# A minibinder against a TipAS antibiotic-recognition domain

The target is a TipAS antibiotic-recognition domain-containing protein from *Amycolatopsis*, and the sequence may be a single domain of it.

Target sequence: MTEAWERARRRRQLTHAVLDGLVDQRNPVLTHAQCASIEAEFGDLDSFLGEVQAYWYRAFDARLDQLLAEDDPELGARVDALWQALSREQPAARRLLDAYADRPTLRAGQEHHRQRLLTATGADQEFFRKQRAMT

Starting minibinder: MSDVELSEEEAAEVLAAAREALAAGENRATRTTPSGNTYIYVSESGDPPEVDVFIDPDDGDFERFVFALDDDGLYAVAERAPR

Here is the predicted structure of the unmutated complex.
Amino acid sequence: MTEAWERARRRRQLTHAVLDGLVDQRNPVLTHAQCASIEAEFGDLDSFLGEVQAYWYRAFDARLDQLLAEDDPELGARVDALWQALSREQPAARRLLDAYADRPTLRAGQEHHRQRLLTATGADQEFFRKQRAMT
Amino acid sequence: MSDVELSEEEAAEVLAAAREALAAGENRATRTTPSGNTYIYVSESGDPPEVDVFIDPDDGDFERFVFALDDDGLYAVAERAPR
Repeated sequence: MTEAWERARRRRQLTHAVLDGLVDQRNPVLTHAQCASIEAEFGDLDSFLGEVQAYWYRAFDARLDQLLAEDDPELGARVDALWQALSREQPAARRLLDAYADRPTLRAGQEHHRQRLLTATGADQEFFRKQRAMT
Repeated sequence: MSDVELSEEEAAEVLAAAREALAAGENRATRTTPSGNTYIYVSESGDPPEVDVFIDPDDGDFERFVFALDDDGLYAVAERAPR
């Protein structure tokens, strides 16, 4: 209990510290120190990236759930605006996930996100294929 | 802005909602609490599992709280989380 909780706390703190260090970088580059910390706390880069992605999508999903409760007829435009707004609020996370977007470990999350959008909005596959350029 | 923490009552509500969602085979729940509409997400991949809590107050910005979940309850894993 105590050790597992402390590990979860360290992982979350490390994630925030790494992203803070990247906030001013258009092309995110992890330092040797950051990579070493990631390996120590997450085991590898893929585990870390998966956590960043899950954290990003949960923030998006919360905002989407709020938007859907409002029953707005301009949902497609509102979803795009939501994505852009979150990208401006958490630019380091978005840039990092974009830089690694082709990694197989992130594919499942990208597909789950796309399916959630289709289910929540009722929009067809072609609409969200265009939005996928923003995953 | 100063850090905002959940009240003991709100934390108990979140804990109950997270456990109910997991028992139902789901990973999210929505509640109305004194602080506002509350969106609760349970990470399935963590050890321990994480619970993300987003609060949409009537007149303020989204607030996010991140907890670890175990048999004894919720434990905060960050002092302040990005929205």

All structures and binding outcomes described here are computed predictions, and none has been measured.

## The binder's fourth and fifth strands and the adjoining loop

The first variant changes binder Ala78 to Pro, and predicted affinity falls sharply. The alanine sits in a loop and only grazes target Arg12 and His16, yet with proline there is no reliable model of the complex. So little contact is at stake that the backbone is the likelier cause: proline restricts its angles and may misshape the loop.

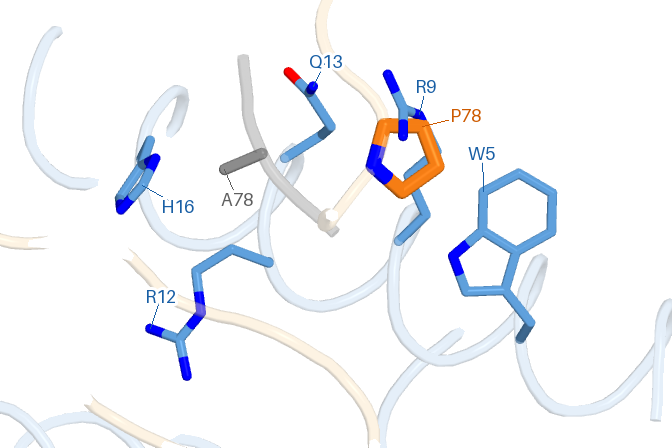
Ala78 to Pro, overlaid on the earlier pose near target Trp5, Arg9, Arg12, Gln13 and His16, with the old side chain in gray, the new one in orange and target residues in blue. In every panel, a dashed line is a polar contact in that particular model; the text counts only contacts that most of the models share.

Mutating Tyr75 to Asp, in the binder's fifth strand, is strongly disfavored by the calculation. The tyrosine rests against target Trp5, and the variant has no dependable pose. A short, charged side chain is probably a poor substitute for an aromatic ring beside this large, mostly nonpolar residue.

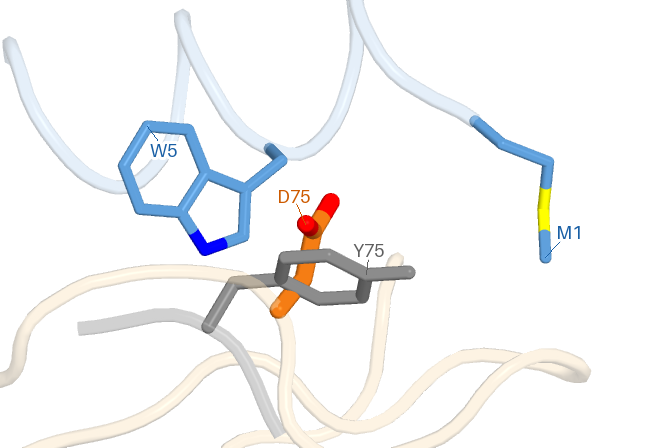
Tyr75 to Asp, with target Met1 and Trp5.

With Arg64 to Phe in the fourth strand, computed binding goes far down. The binder's arginine lies against target Tyr55 and hydrogen-bonds to its backbone, despite the like charge of target Arg58 nearby. Phenylalanine removes that charge but cannot donate the bond, which may be why no convincing complex emerges. The starting design remains the current lead.

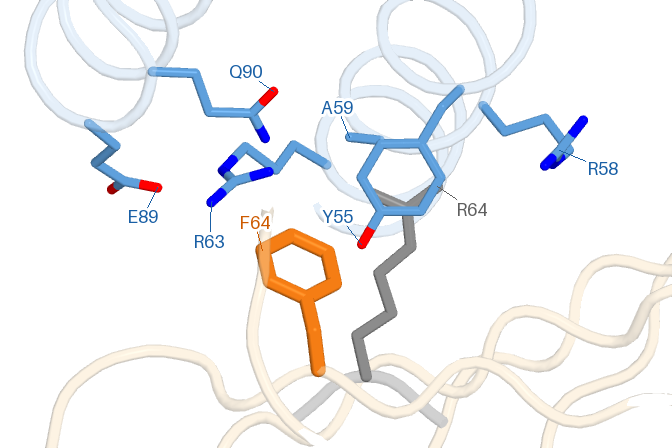
Arg64 to Phe, with target Tyr55, Arg58, Ala59, Arg63, Glu89 and Gln90.

## The third strand and the amino terminus

Changing binder Asp56 to His, in the third strand, is predicted to boost binding greatly. The aspartate hydrogen-bonds to target Gln66, whereas the histidine packs against it and binder Asn37 supplies a new hydrogen bond to that glutamine. Binder Tyr41 loses its bond to the backbone of target Asp61. The gain plausibly comes from covering Gln66 with a ring while still giving its amide a polar partner. This variant becomes the current lead.

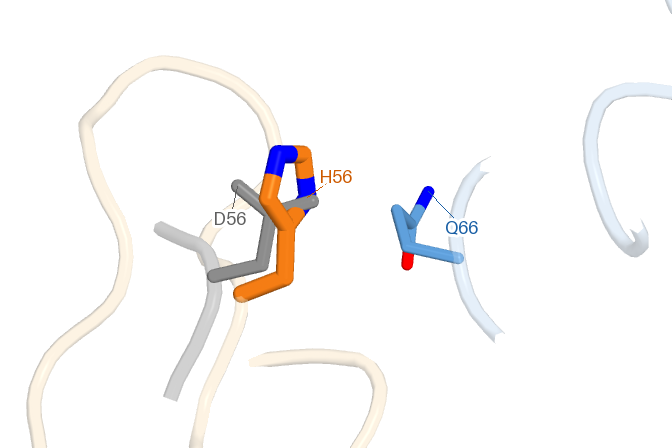
Asp56 to His, with target Gln66.

Ser2 to Asp leaves predicted affinity about the same. Neither side chain makes lasting contact with the target from this loop at the binder's amino terminus, and the mutation is not kept.

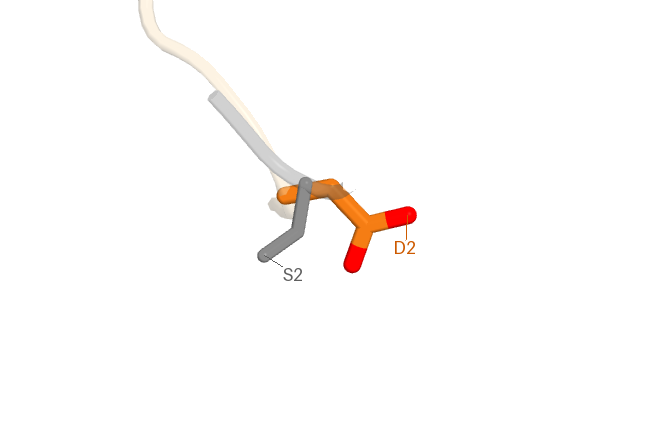
Ser2 to Asp, with no target residue near enough to be drawn.

When Glu50 changes to Lys in the binder's third strand, predicted binding is much weaker. The glutamate forms a salt bridge with target Arg12, although it also lies near target Glu51. The lysine finds no stable partner, and the binder adopts a different pose. Attraction to the arginine appears to matter more than relief from the neighboring acid.

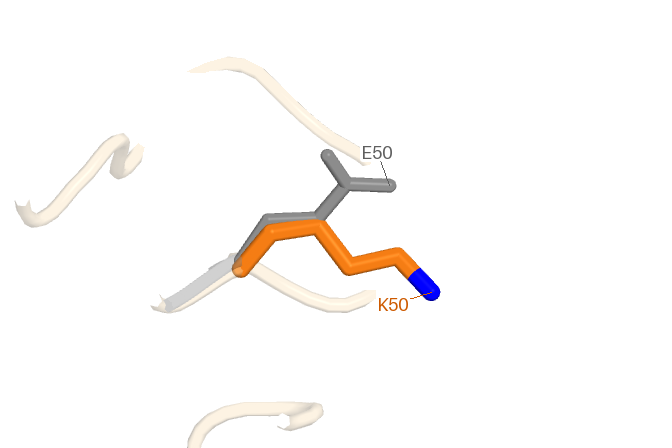
Glu50 to Lys, with the old binder overlaid on the new pose and no target residue near enough to be drawn.

## Along the target's helices

Replacing Ala68 with Tyr in the binder's fourth strand has little effect on computed binding. The alanine just brushes target Ala8, while the tyrosine packs against target Trp5, Ala8 and Arg9 and hydrogen-bonds to Trp5 through its backbone. Binder Leu69 and Asp70 also engage Trp5, and binder Val66 reaches target Arg12. However, binder Ala76 loses its backbone bond to Trp5, and binder Val77 leaves Ala8. The contacts seem to be redistributed without net benefit, and the current lead keeps alanine.

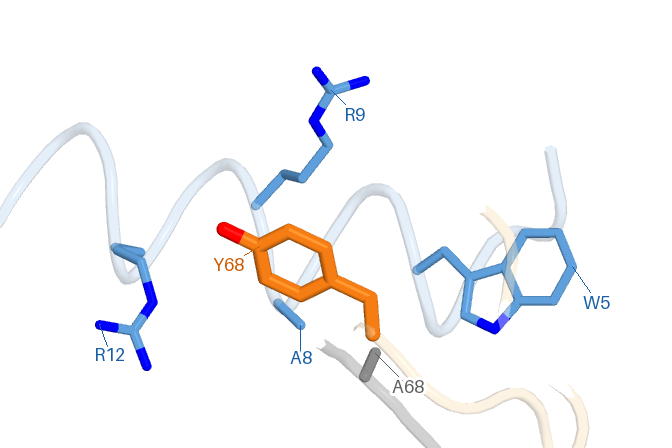
Ala68 to Tyr, with target Trp5, Ala8, Arg9 and Arg12.

For Tyr41 to Phe, in the binder's second strand, predicted affinity rises. Both rings pack against target Arg58, Asp61 and Ala62, but removing the hydroxyl ends the hydrogen bonds to target Asp65 and the backbone of Ala62. Elsewhere, binder Arg83 comes near the like-charged target Arg63. These changes do not explain the gain by themselves; possibly the hydroxyl's bonds fail to repay the cost of taking it out of water. Phe41 joins His56 in the current lead.

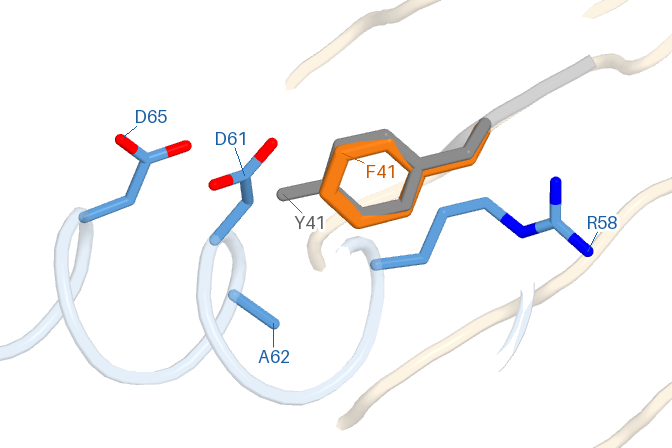
Tyr41 to Phe, with target Arg58, Asp61, Ala62 and Asp65.

Ala78 to Asp, in the binder loop after the fifth strand, is neither favored nor disfavored by the calculation. Where alanine makes only glancing contact, aspartate packs against target Arg12 and His16 and hydrogen-bonds to the histidine. Binder Arg80 also settles on His16 and forms a salt bridge with target Asp20. Binder Pro48 loses target Ala8, and binder Arg83 moves away from target Arg63. The new polar contacts may only offset the water they displace, and the mutation is set aside. Tolerance of aspartate fits the idea that proline's difficulty here lies in the backbone.

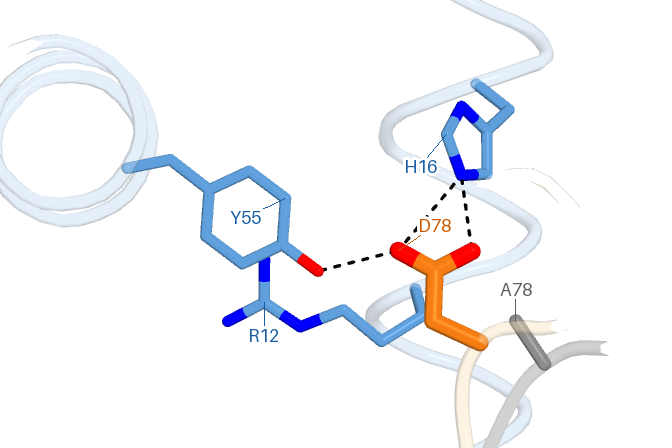
Ala78 to Asp, with target Arg12, His16 and Tyr55.

The loop mutation Phe62 to Tyr is predicted to diminish binding. The binder's phenylalanine spans target Ala62, Arg63 and Gln66, whereas tyrosine retains only Arg63. Binder His56 now also touches that arginine, and binder Arg83 withdraws from it. The added hydroxyl probably shifts the ring out of a close fit, so phenylalanine stays.

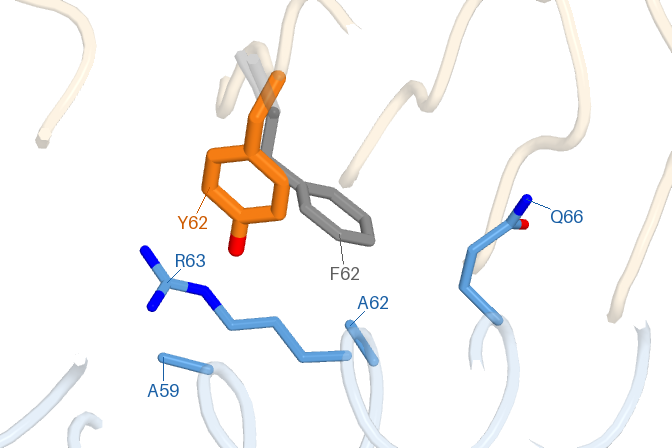
Phe62 to Tyr, with target Ala59, Ala62, Arg63 and Gln66.

## The loop after the fifth strand

Computed binding holds roughly level when binder Val77 becomes Ile. Valine packs against target Ala8, Arg9 and Arg12, and isoleucine keeps Ala8 and Arg9 but loses Arg12. Binder Arg83 again leaves the vicinity of target Arg63. Either branched, nonpolar side chain seems adequate, and the current lead retains valine.

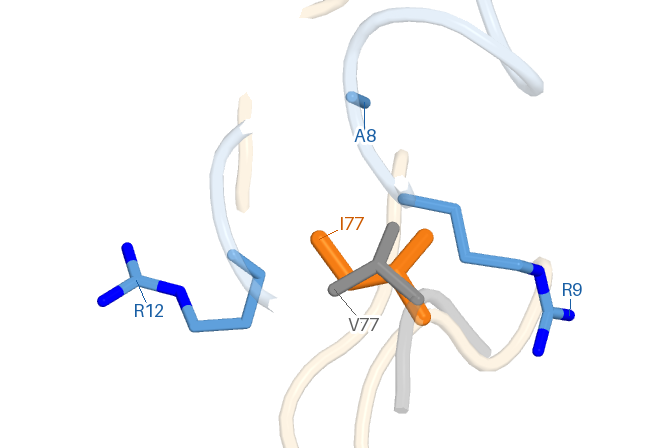
Val77 to Ile, with target Ala8, Arg9 and Arg12.

Further along the same binder loop, Ala81 to Pro makes no clear difference to predicted affinity. Alanine skims target Tyr55, and proline skims both Tyr55 and His16, while binder Pro48 loses its packing on target Ala8. The backbone apparently accepts proline here more readily than at position 78, but the mutation is not carried forward.

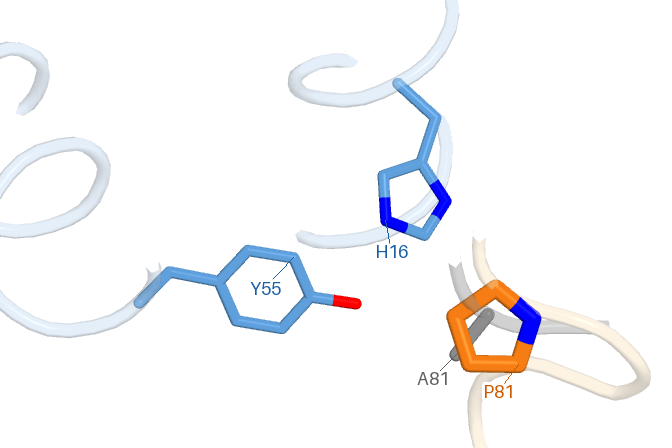
Ala81 to Pro, with target His16 and Tyr55.

## Across the binder's sheet

With binder Arg64 changed to Lys, predicted binding is weaker. Lysine preserves the positive charge but loses both the packing on target Tyr55 and the hydrogen bond to its backbone, and it lies near the like-charged target Arg12. Binder Val66 also shifts from Tyr55 to Arg12, and a new hydrogen bond from binder Ser43 to target Arg58 does not compensate. Together with the phenylalanine variant, this suggests that the site needs arginine's flat, hydrogen-bonding guanidinium group, since neither charge nor a flat ring suffices alone.

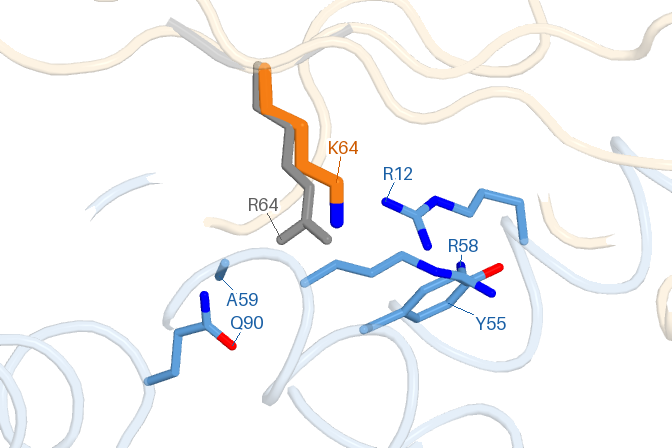
Arg64 to Lys, with target Arg12, Tyr55, Arg58, Ala59 and Gln90.

In the binder's fifth strand, Ala76 to Val leaves computed binding essentially unchanged. Alanine lightly touches target Arg9, whereas valine hydrogen-bonds to target Trp5, and binder Val66 loses its packing on target Tyr55. The bond comes from valine's backbone, so the larger side chain seems to add little, and it is not adopted.

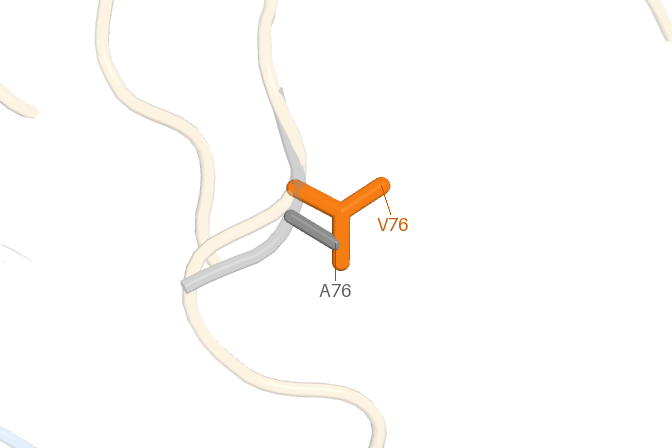
Ala76 to Val, with no target residue near enough to be drawn.

Mutating binder Phe41 to Leu makes predicted affinity fall steeply. The ring covers target Arg58, Asp61 and Ala62, and with leucine no trustworthy pose is found. Both tyrosine and phenylalanine support this contact, so it probably depends on a broad aromatic face that the smaller, branched leucine cannot supply.

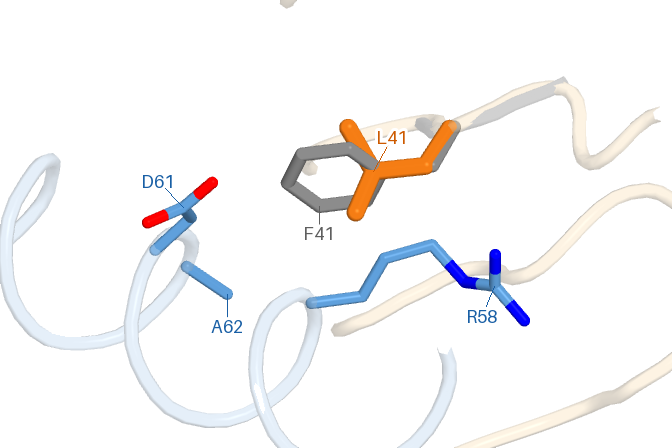
Phe41 to Leu, overlaid on the earlier pose with target Arg58, Asp61 and Ala62.

## The amino terminus

Ser2 to Asp, now tested in the binder carrying His56 and Phe41, again leaves predicted binding about the same. Neither residue engages the target consistently, and serine stays.

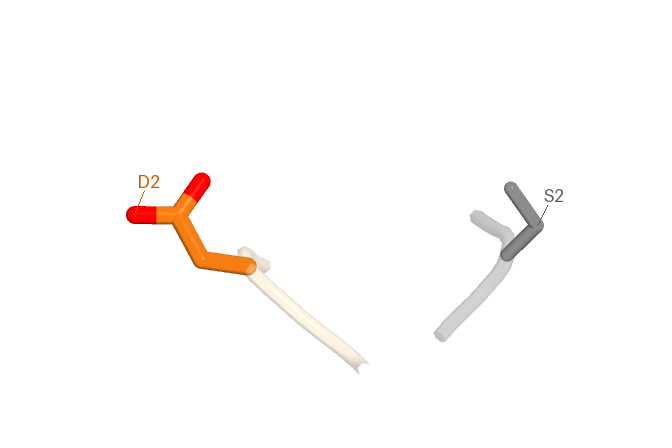
Ser2 to Asp, with the old binder overlaid on the new pose and no target residue near enough to be drawn.

## What the predictions favor

The best design overall carries Asp56 to His and Tyr41 to Phe. Its predicted binding is much stronger than that of the starting design, and its interface is modelled with confidence.

Final minibinder: MSDVELSEEEAAEVLAAAREALAAGENRATRTTPSGNTYIFVSESGDPPEVDVFIHPDDGDFERFVFALDDDGLYAVAERAPR

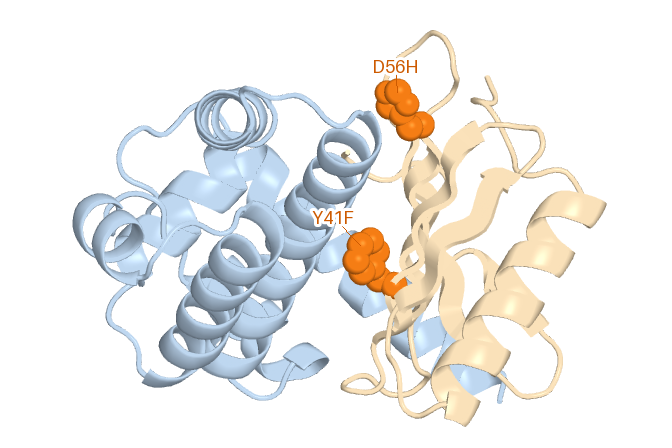
The final complex, with the target in pale blue, the binder in pale orange and the changed side chains, Phe41 and His56, as orange spheres.

The predictions favor aromatic cover for the target helix running from Arg58 to Gln66. Phenylalanine is preferred to tyrosine at binder positions 41 and 62, and histidine to aspartate at 56, where it packs on target Gln66 while binder Asn37 provides a hydrogen bond. Binder Tyr39 and Phe54 also cover this helix, although neither is tested by mutation.

Around that patch, the calculation favors arginine at binder position 64 for target Tyr55, an acid at 50 for target Arg12, and an aromatic ring at 75 for target Trp5. Valine or isoleucine serves at 77, while extra contacts from 68, 76 or 78 bring no clear predicted gain. The choices to avoid, according to these models, are leucine at binder position 41, lysine at 50, tyrosine at 62, phenylalanine or lysine at 64, aspartate at 75 and proline at 78.